Student: The target is a polymer-forming cytoskeletal protein from Deferribacterales: MKGKDNNSIDAFLGKNTSFNGTLIFDGLVRIDGNFEGNIKTPDTLVIAGSGNVKAEIEAGDVKISGRFDGVISAKEKVELYKPAYVTGTINTPIFKVEEGVVFNGNCSMGGNSAKTIVTGKEEE

The starting binder is a nanobody: EVQLAESGGGLVEPGGSLRLSCAASGRIDRLISMGWGRQAPGKQRELVATISSKGIAIYVDSVKGRFTISRDNAKNTVYLQMNSLKPEDTAVYYCNANDLYPGGETDSSWGQGTQVTVSS

Predicted starting complex, target first:
Amino acid sequence: MKGKDNNSIDAFLGKNTSFNGTLIFDGLVRIDGNFEGNIKTPDTLVIAGSGNVKAEIEAGDVKISGRFDGVISAKEKVELYKPAYVTGTINTPIFKVEEGVVFNGNCSMGGNSAKTIVTGKEEE
Amino acid sequence: EVQLAESGGGLVEPGGSLRLSCAASGRIDRLISMGWGRQAPGKQRELVATISSKGIAIYVDSVKGRFTISRDNAKNTVYLQMNSLKPEDTAVYYCNANDLYPGGETDSSWGQGTQVTVSS
């Protein structure tokens, strides 16, 4: 992703810190440390590979490469990248899981309609 | 390598105030945040406050309304104004700086720490 200006991160919790509480911010929130509590953003939450989060999350998008335990409600999508280790419940219209991720839990994919079956030939 | 120079710690009575400052130098071209952590003996370092390059601050709940973080972008310096200090604020306070490299990895740098002691 050449050209992504990582100065776009609005709120950041760095490695080797612990936070217990509630984060409510607009914009991109990125967590590289230990977090327990609640997170709300209308935009993107990123849990990096060093992150260890136990929380209830409400977000637009959520991207996870680290450890997560809890509940995620994402309005648009949740993406899990290796080596993520995720337990709990995910509610999101789009759920993407990279090969090698561990997910133990439930996912509810409500929201926007999608075609039920799409094959190489369209047969109904 | 990021170098961090902290100052402003000391001994203060409950209800008093201190102002910490920290200047970053060296390899600082991709800083995305600066801030403060604290560590009491035998405990894990906890976040106190952090401020992003966009000026968005995060505070741990125990300091909200009492502590204010600010930064001087021209000097790569962060300040922590600590008011209404309580004995539970006693800790070594560490300046923190975080950079983001191409490819998405961060690098977290910490200062040597400055002691804050709140007691009568």

Where do they meet?

Tutor: At target strands carrying Phe12, Leu13, Phe19 and Phe25, and loops carrying Asp10, Lys15 and Asn16. All three binder CDRs and some framework residues take part. Numbering is sequential along each chain, not an antibody scheme. All structures and outcomes here are computed predictions, plausible but never measured.

Student: The first mutant has Arg30→Lys, Ser52→Tyr, Ile56→Val and Ala57→Leu. In CDR2, Ser52 hydrogen-bonds to target Asp10's backbone, and Ile56 rests against target Asp10 and Phe25. The others lack steady contacts. What's the binding verdict?

Tutor: Unfavorable: much weaker predicted binding, with no reliable pose. Tyrosine may be too bulky for serine's place, but no mutation is isolated.

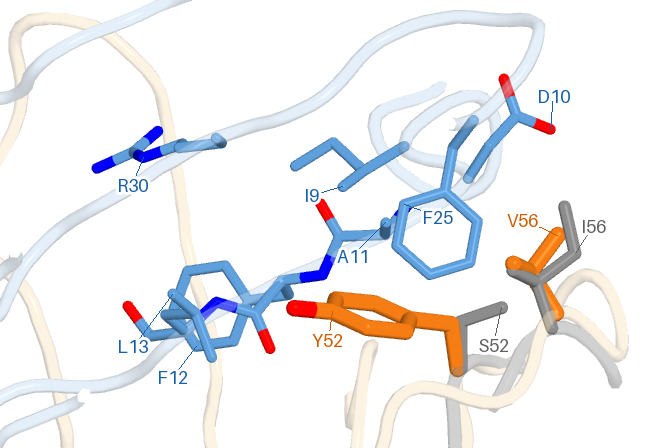
Ser52→Tyr and Ile56→Val on the baseline pose near target Asp10 and Phe25, with old side chains gray, new ones orange and target residues blue. Each close-up shows one of several predicted models, with close polar atoms joined by dashes; the description keeps to bonds found in a majority of the models.

Student: Ser33 in CDR1 contacts target Phe12, and Ser108 in CDR3 grazes target Lys15. Do Ser33→Thr and Ser108→Pro make association less stable?

Tutor: Yes, far less stable in the model, which finds no clear placement. Threonine might crowd the ring, or proline might distort CDR3.

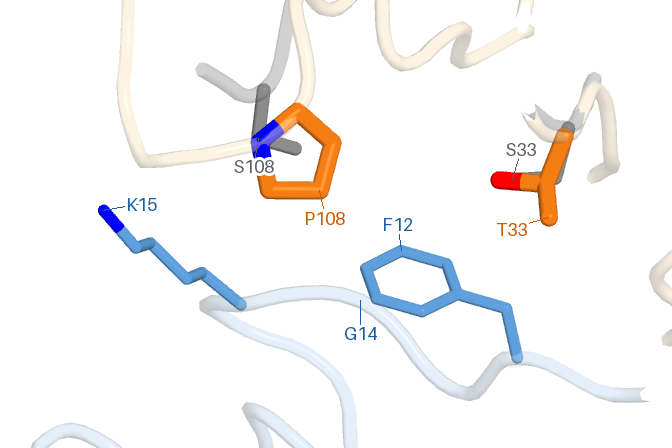
Ser33→Thr and Ser108→Pro on the baseline pose, near target Phe12 and Lys15.

Student: Do Lys54→Ala, Ile56→Leu, Asn98→Glu and Leu100→Ile disrupt association? Lys54 forms a salt bridge with target Asp10, which Ile56 also touches. Asn98 meets target Phe12, and Leu100 brushes target Ile9 and Arg30.

Tutor: Yes, severe disruption is predicted, and the pose is uncertain. Losing the salt bridge or putting charge against a hydrophobic ring could contribute.

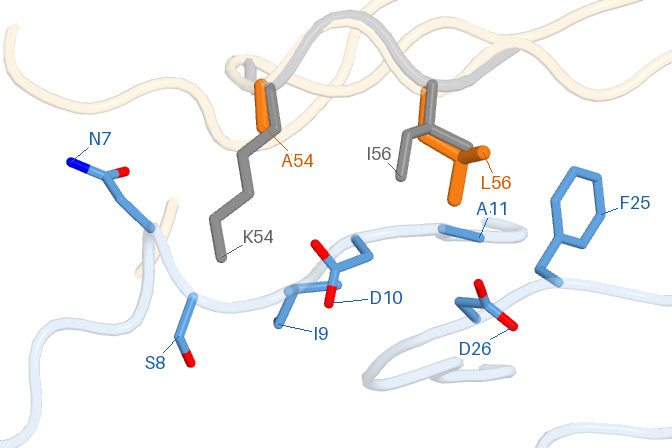
Lys54→Ala and Ile56→Leu on the baseline pose, near target Asp10 and Phe25.

Student: What about Arg30→Asn, Ser33→His, Ser52→Pro and Leu100→Tyr, which include both serines contacting target Phe12 and Asp10?

Tutor: Binding is expected to be far weaker, with no settled pose. Proline cannot supply serine's hydrogen bond, and histidine may be too large.

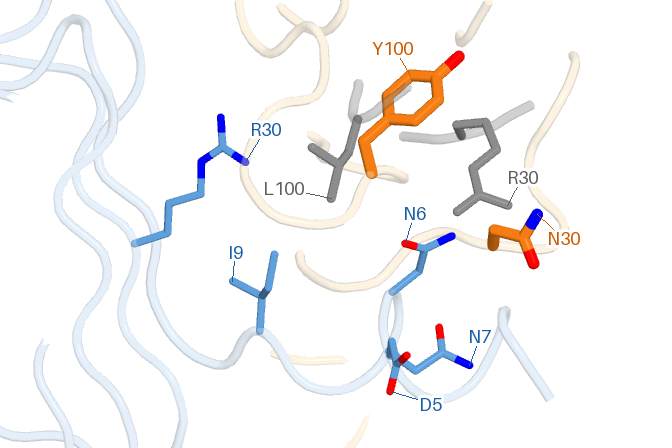
Binder Leu100→Tyr and Arg30→Asn, with target Ile9 and Arg30.

Student: Do Lys54→Tyr and Leu100→Asn destabilize the complex? They replace the bridge to target Asp10 and the light touch on target Ile9 and Arg30.

Tutor: Yes, computed stability falls sharply, leaving no dependable pose. Tyrosine lacks lysine's charge, a plausible cause, though both mutants removing Lys54 also change Leu100.

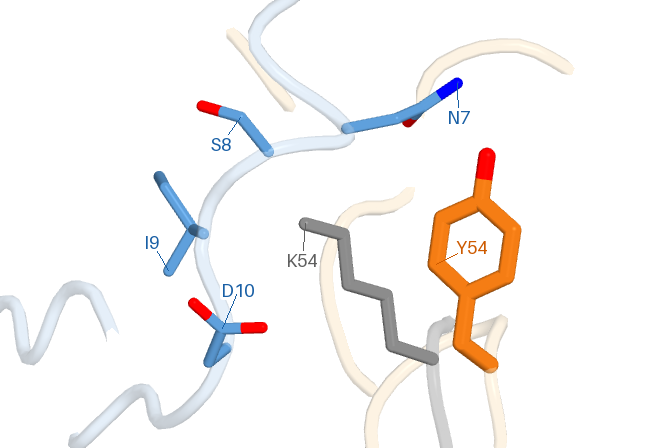
Lys54→Tyr on the baseline pose, near target Ser8 and Asp10.

Student: Does Ile56→Val alone, against target Asp10 and Phe25, disrupt association?

Tutor: No, association is predicted to improve, and this becomes the baseline. Valine keeps those contacts while the pose shifts, so being one carbon smaller may let the binder settle differently. The first mutant's failure therefore probably involves its other mutations.

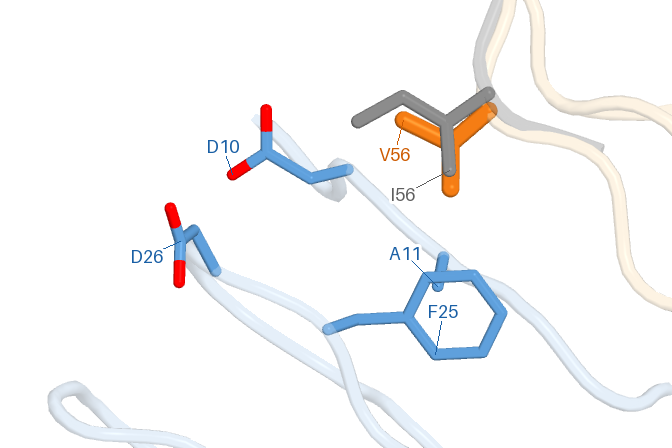
Ile56→Val, with target Asp10, Ala11 and Phe25.

Student: What's the verdict on Asn98→Leu and Leu100→Tyr, where CDR3 meets target Phe12 and skims target Ile9 and Arg30?

Tutor: Unfavorable: modelled binding is much weaker, without a convincing pose. Position 98 may need its polar amide, or tyrosine may not fit at 100.

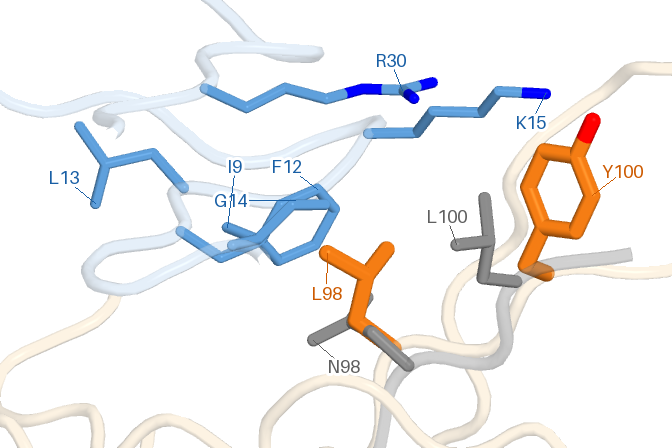
Asn98→Leu and Leu100→Tyr on the baseline pose, near target Ile9, Phe12 and Arg30.

Student: Ser33 lies against target Phe12, and Tyr59 only grazes target Phe19. Do Ser33→Ala and Tyr59→Met make association less stable?

Tutor: No, it is predicted to be far more stable, and both join the baseline. Each keeps its predecessor's contact. Binder Val60 regains contact with target Phe19, while binder Ile58 leaves target Leu13. Small, nonpolar alanine may suit the Phe12 ring better than a hydroxyl does, but methionine could share the credit.

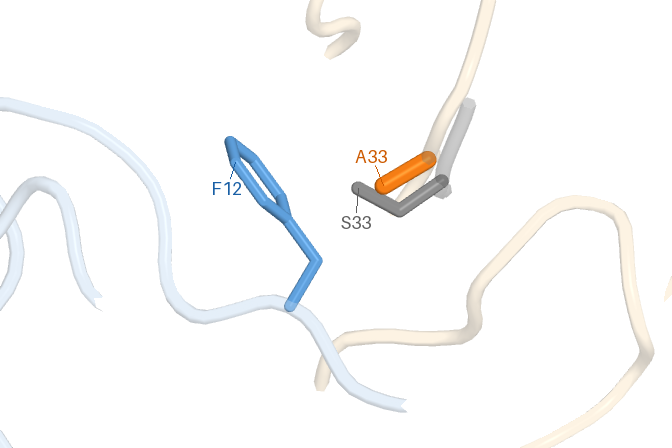
Ser33→Ala, with target Phe12.

Student: Does Ser108→Asp, at the glancing contact with target Lys15, disrupt association?

Tutor: Yes, heavily in the prediction, with no trustworthy pose. An acid near lysine looks attractive, so the contacts don't explain this.

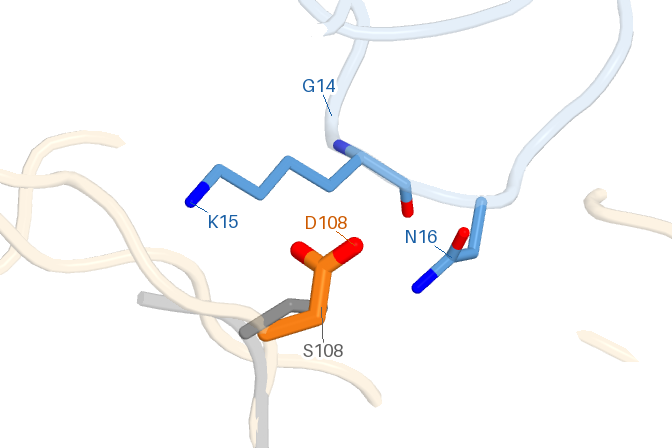
Ser108→Asp on the baseline pose, near target Lys15 and Asn16.

Student: How do Val56→Met and Gly104→Ser fare? Val56 touches target Asp10, Ala11 and Phe25, and Gly104's backbone hydrogen-bonds to target Arg30.

Tutor: Poorly: expected binding is much weaker, and placement is unclear. Methionine may be too long, or CDR3 may need glycine's backbone freedom.

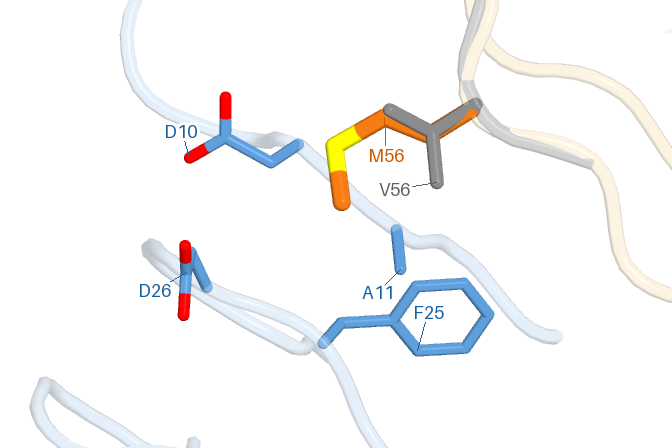
Val56→Met on the baseline pose, near target Asp10, Ala11 and Phe25.

Student: Do Asp29→Ser, Arg30→Asn, Val56→Ile and Ser108→Asp destabilize association? The first two positions lack steady contacts, Val56 meets target Asp10, Ala11 and Phe25, and Ser108 brushes target Lys15.

Tutor: No, predicted stability rises, and all four enter the baseline. Ile56 keeps valine's partners, while Asp108 lies against target Lys15 and hydrogen-bonds to target Asn16. Binder Ile32 also reaches target Ile9, and binder Asn98 bonds to target Lys15's backbone.

Asp108 alone fares badly, and valine earlier beats isoleucine, so context evidently matters. Perhaps the CDR1 mutations let the loops adjust, but that is an inference.

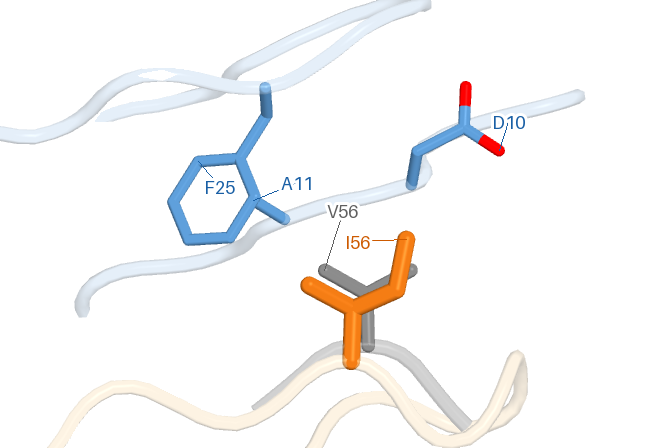
Val56→Ile, with target Asp10, Ala11 and Phe25.

Student: Ile58 now nestles against target Phe19, Leu23 and Phe25, while Asn98 engages target Phe12 and Lys15. Do Ile58→Thr and Asn98→Glu disrupt association?

Tutor: Yes, the model shows severe disruption and no reliable pose. Threonine may cover that hydrophobic patch poorly, and glutamate cannot donate asparagine's side-chain hydrogen bond.

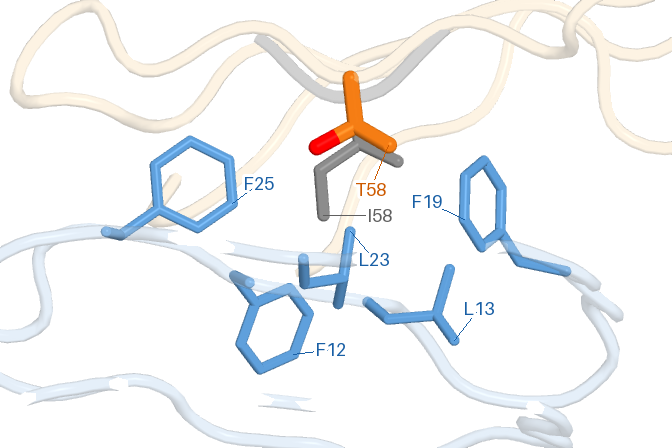
Ile58→Thr on the baseline pose, near target Phe19, Leu23 and Phe25.

Student: What's the verdict on Ile32→Arg and Asp108→Glu? Ile32 covers target Ile9 and Phe12, and Asp108 meets target Lys15 and Asn16.

Tutor: Unfavorable: far weaker computed binding, with the pose unresolved. Arginine brings charge to a nonpolar contact, and the longer glutamate may overshoot target Asn16. Either could be responsible.

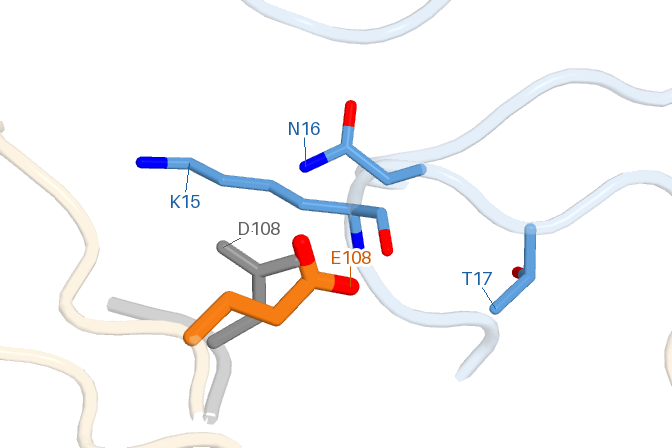
Asp108→Glu on the baseline pose, near target Lys15 and Asn16.

Student: Glu105 lightly touches target Arg30. Does Glu105→Thr, with Asp108→Tyr at the bond to target Asn16, lower stability?

Tutor: Yes, predicted stability drops greatly, and no clear pose emerges. Removing acids near the target's basic residues may cost attraction, or tyrosine may crowd its loop.

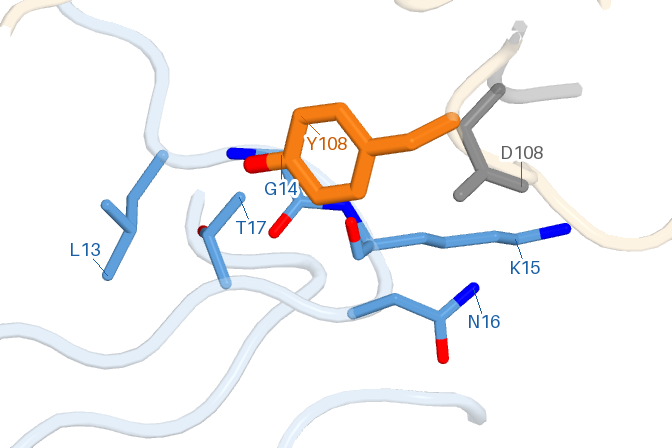
Asp108→Tyr on the baseline pose, near target Lys15 and Asn16.

Student: Do Ile32→Pro, against target Ile9 and Phe12, and Asp108→Ser, against target Lys15 and Asn16, disrupt association?

Tutor: Yes, modelled association is much worse. On the target, Pro32 keeps Phe12 but loses Ile9, and Ser108 keeps Lys15 but loses the Asn16 bond. Binder Val60 also leaves target Phe19. These losses probably add up.

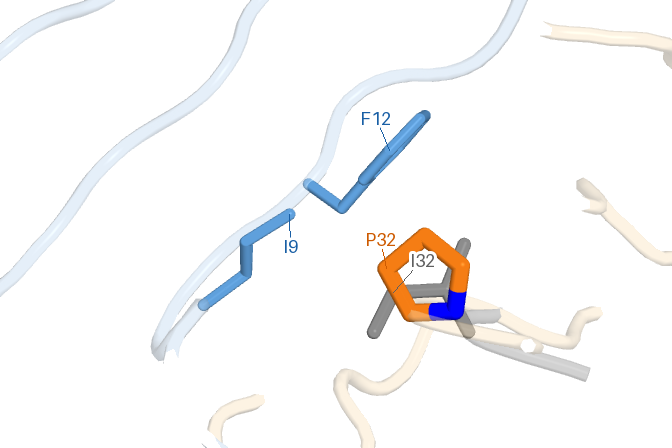
Ile32→Pro, with target Ile9 and Phe12.

Student: How about Ile58→Tyr and Leu100→Met? Ile58 occupies the target's Phe19, Leu23 and Phe25 patch, and Leu100 skims target Ile9 and Arg30.

Tutor: Predicted binding is far weaker, without a dependable pose. Tyrosine may overfill the patch, although methionine's effect isn't separated.

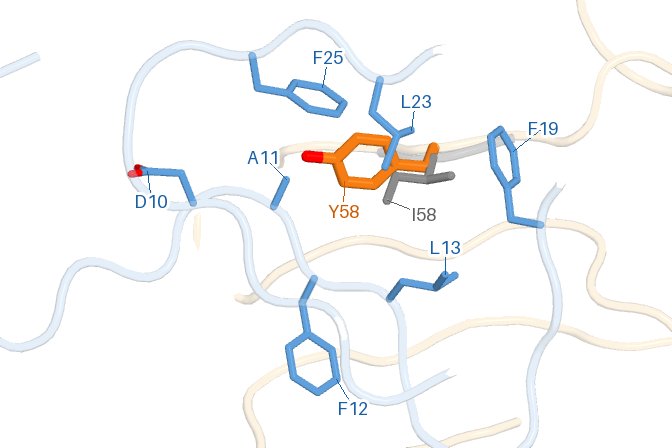
Ile58→Tyr on the baseline pose, near target Phe19, Leu23 and Phe25.

Student: Which design comes out best overall?

Tutor: The one with Asp29→Ser, Arg30→Asn, Ser33→Ala, Tyr59→Met and Ser108→Asp, and isoleucine restored at 56. It is predicted to bind far better than the start, with a confidently modelled interface: EVQLAESGGGLVEPGGSLRLSCAASGRISNLIAMGWGRQAPGKQRELVATISSKGIAIMVDSVKGRFTISRDNAKNTVYLQMNSLKPEDTAVYYCNANDLYPGGETDDSWGQGTQVTVSS

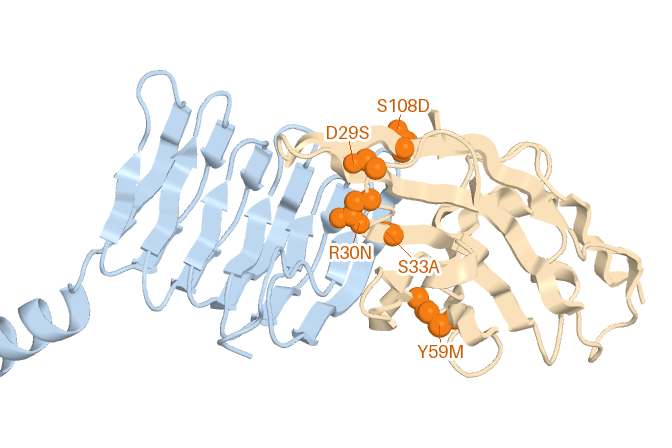
The final complex, with the target pale blue, the binder pale orange and side chains differing from the start as orange spheres.

Student: So what does this target want from a binder?

Tutor: The predictions favor closely fitting nonpolar side chains on its aromatic rings: binder Ile32 and a small Ala33 on target Phe12, isoleucine or valine at 56 on target Phe25, and Ile58 on target Phe19, Leu23 and Phe25. Framework Leu47, Val60 and Trp110, never varied, cover target Thr17 and Phe19.

Around these, they favor matched polar partners: binder Ser52 and a positive Lys54 for target Asp10, Asn98's amide for target Lys15's backbone, Gly104's backbone for target Arg30, and Thr106 for target Lys15 and Asp32. Binder Asp108 suits target Asn16, but is favored only alongside its accompanying mutations.

They disfavor mutants with bulky residues at binder positions 33, 52 or 58, charge against target Phe12, proline at the contacts tried, or no salt bridge to target Asp10. Every mutant replacing Leu100 also fares badly. These warnings come from combined mutations, so blame on any single position stays tentative.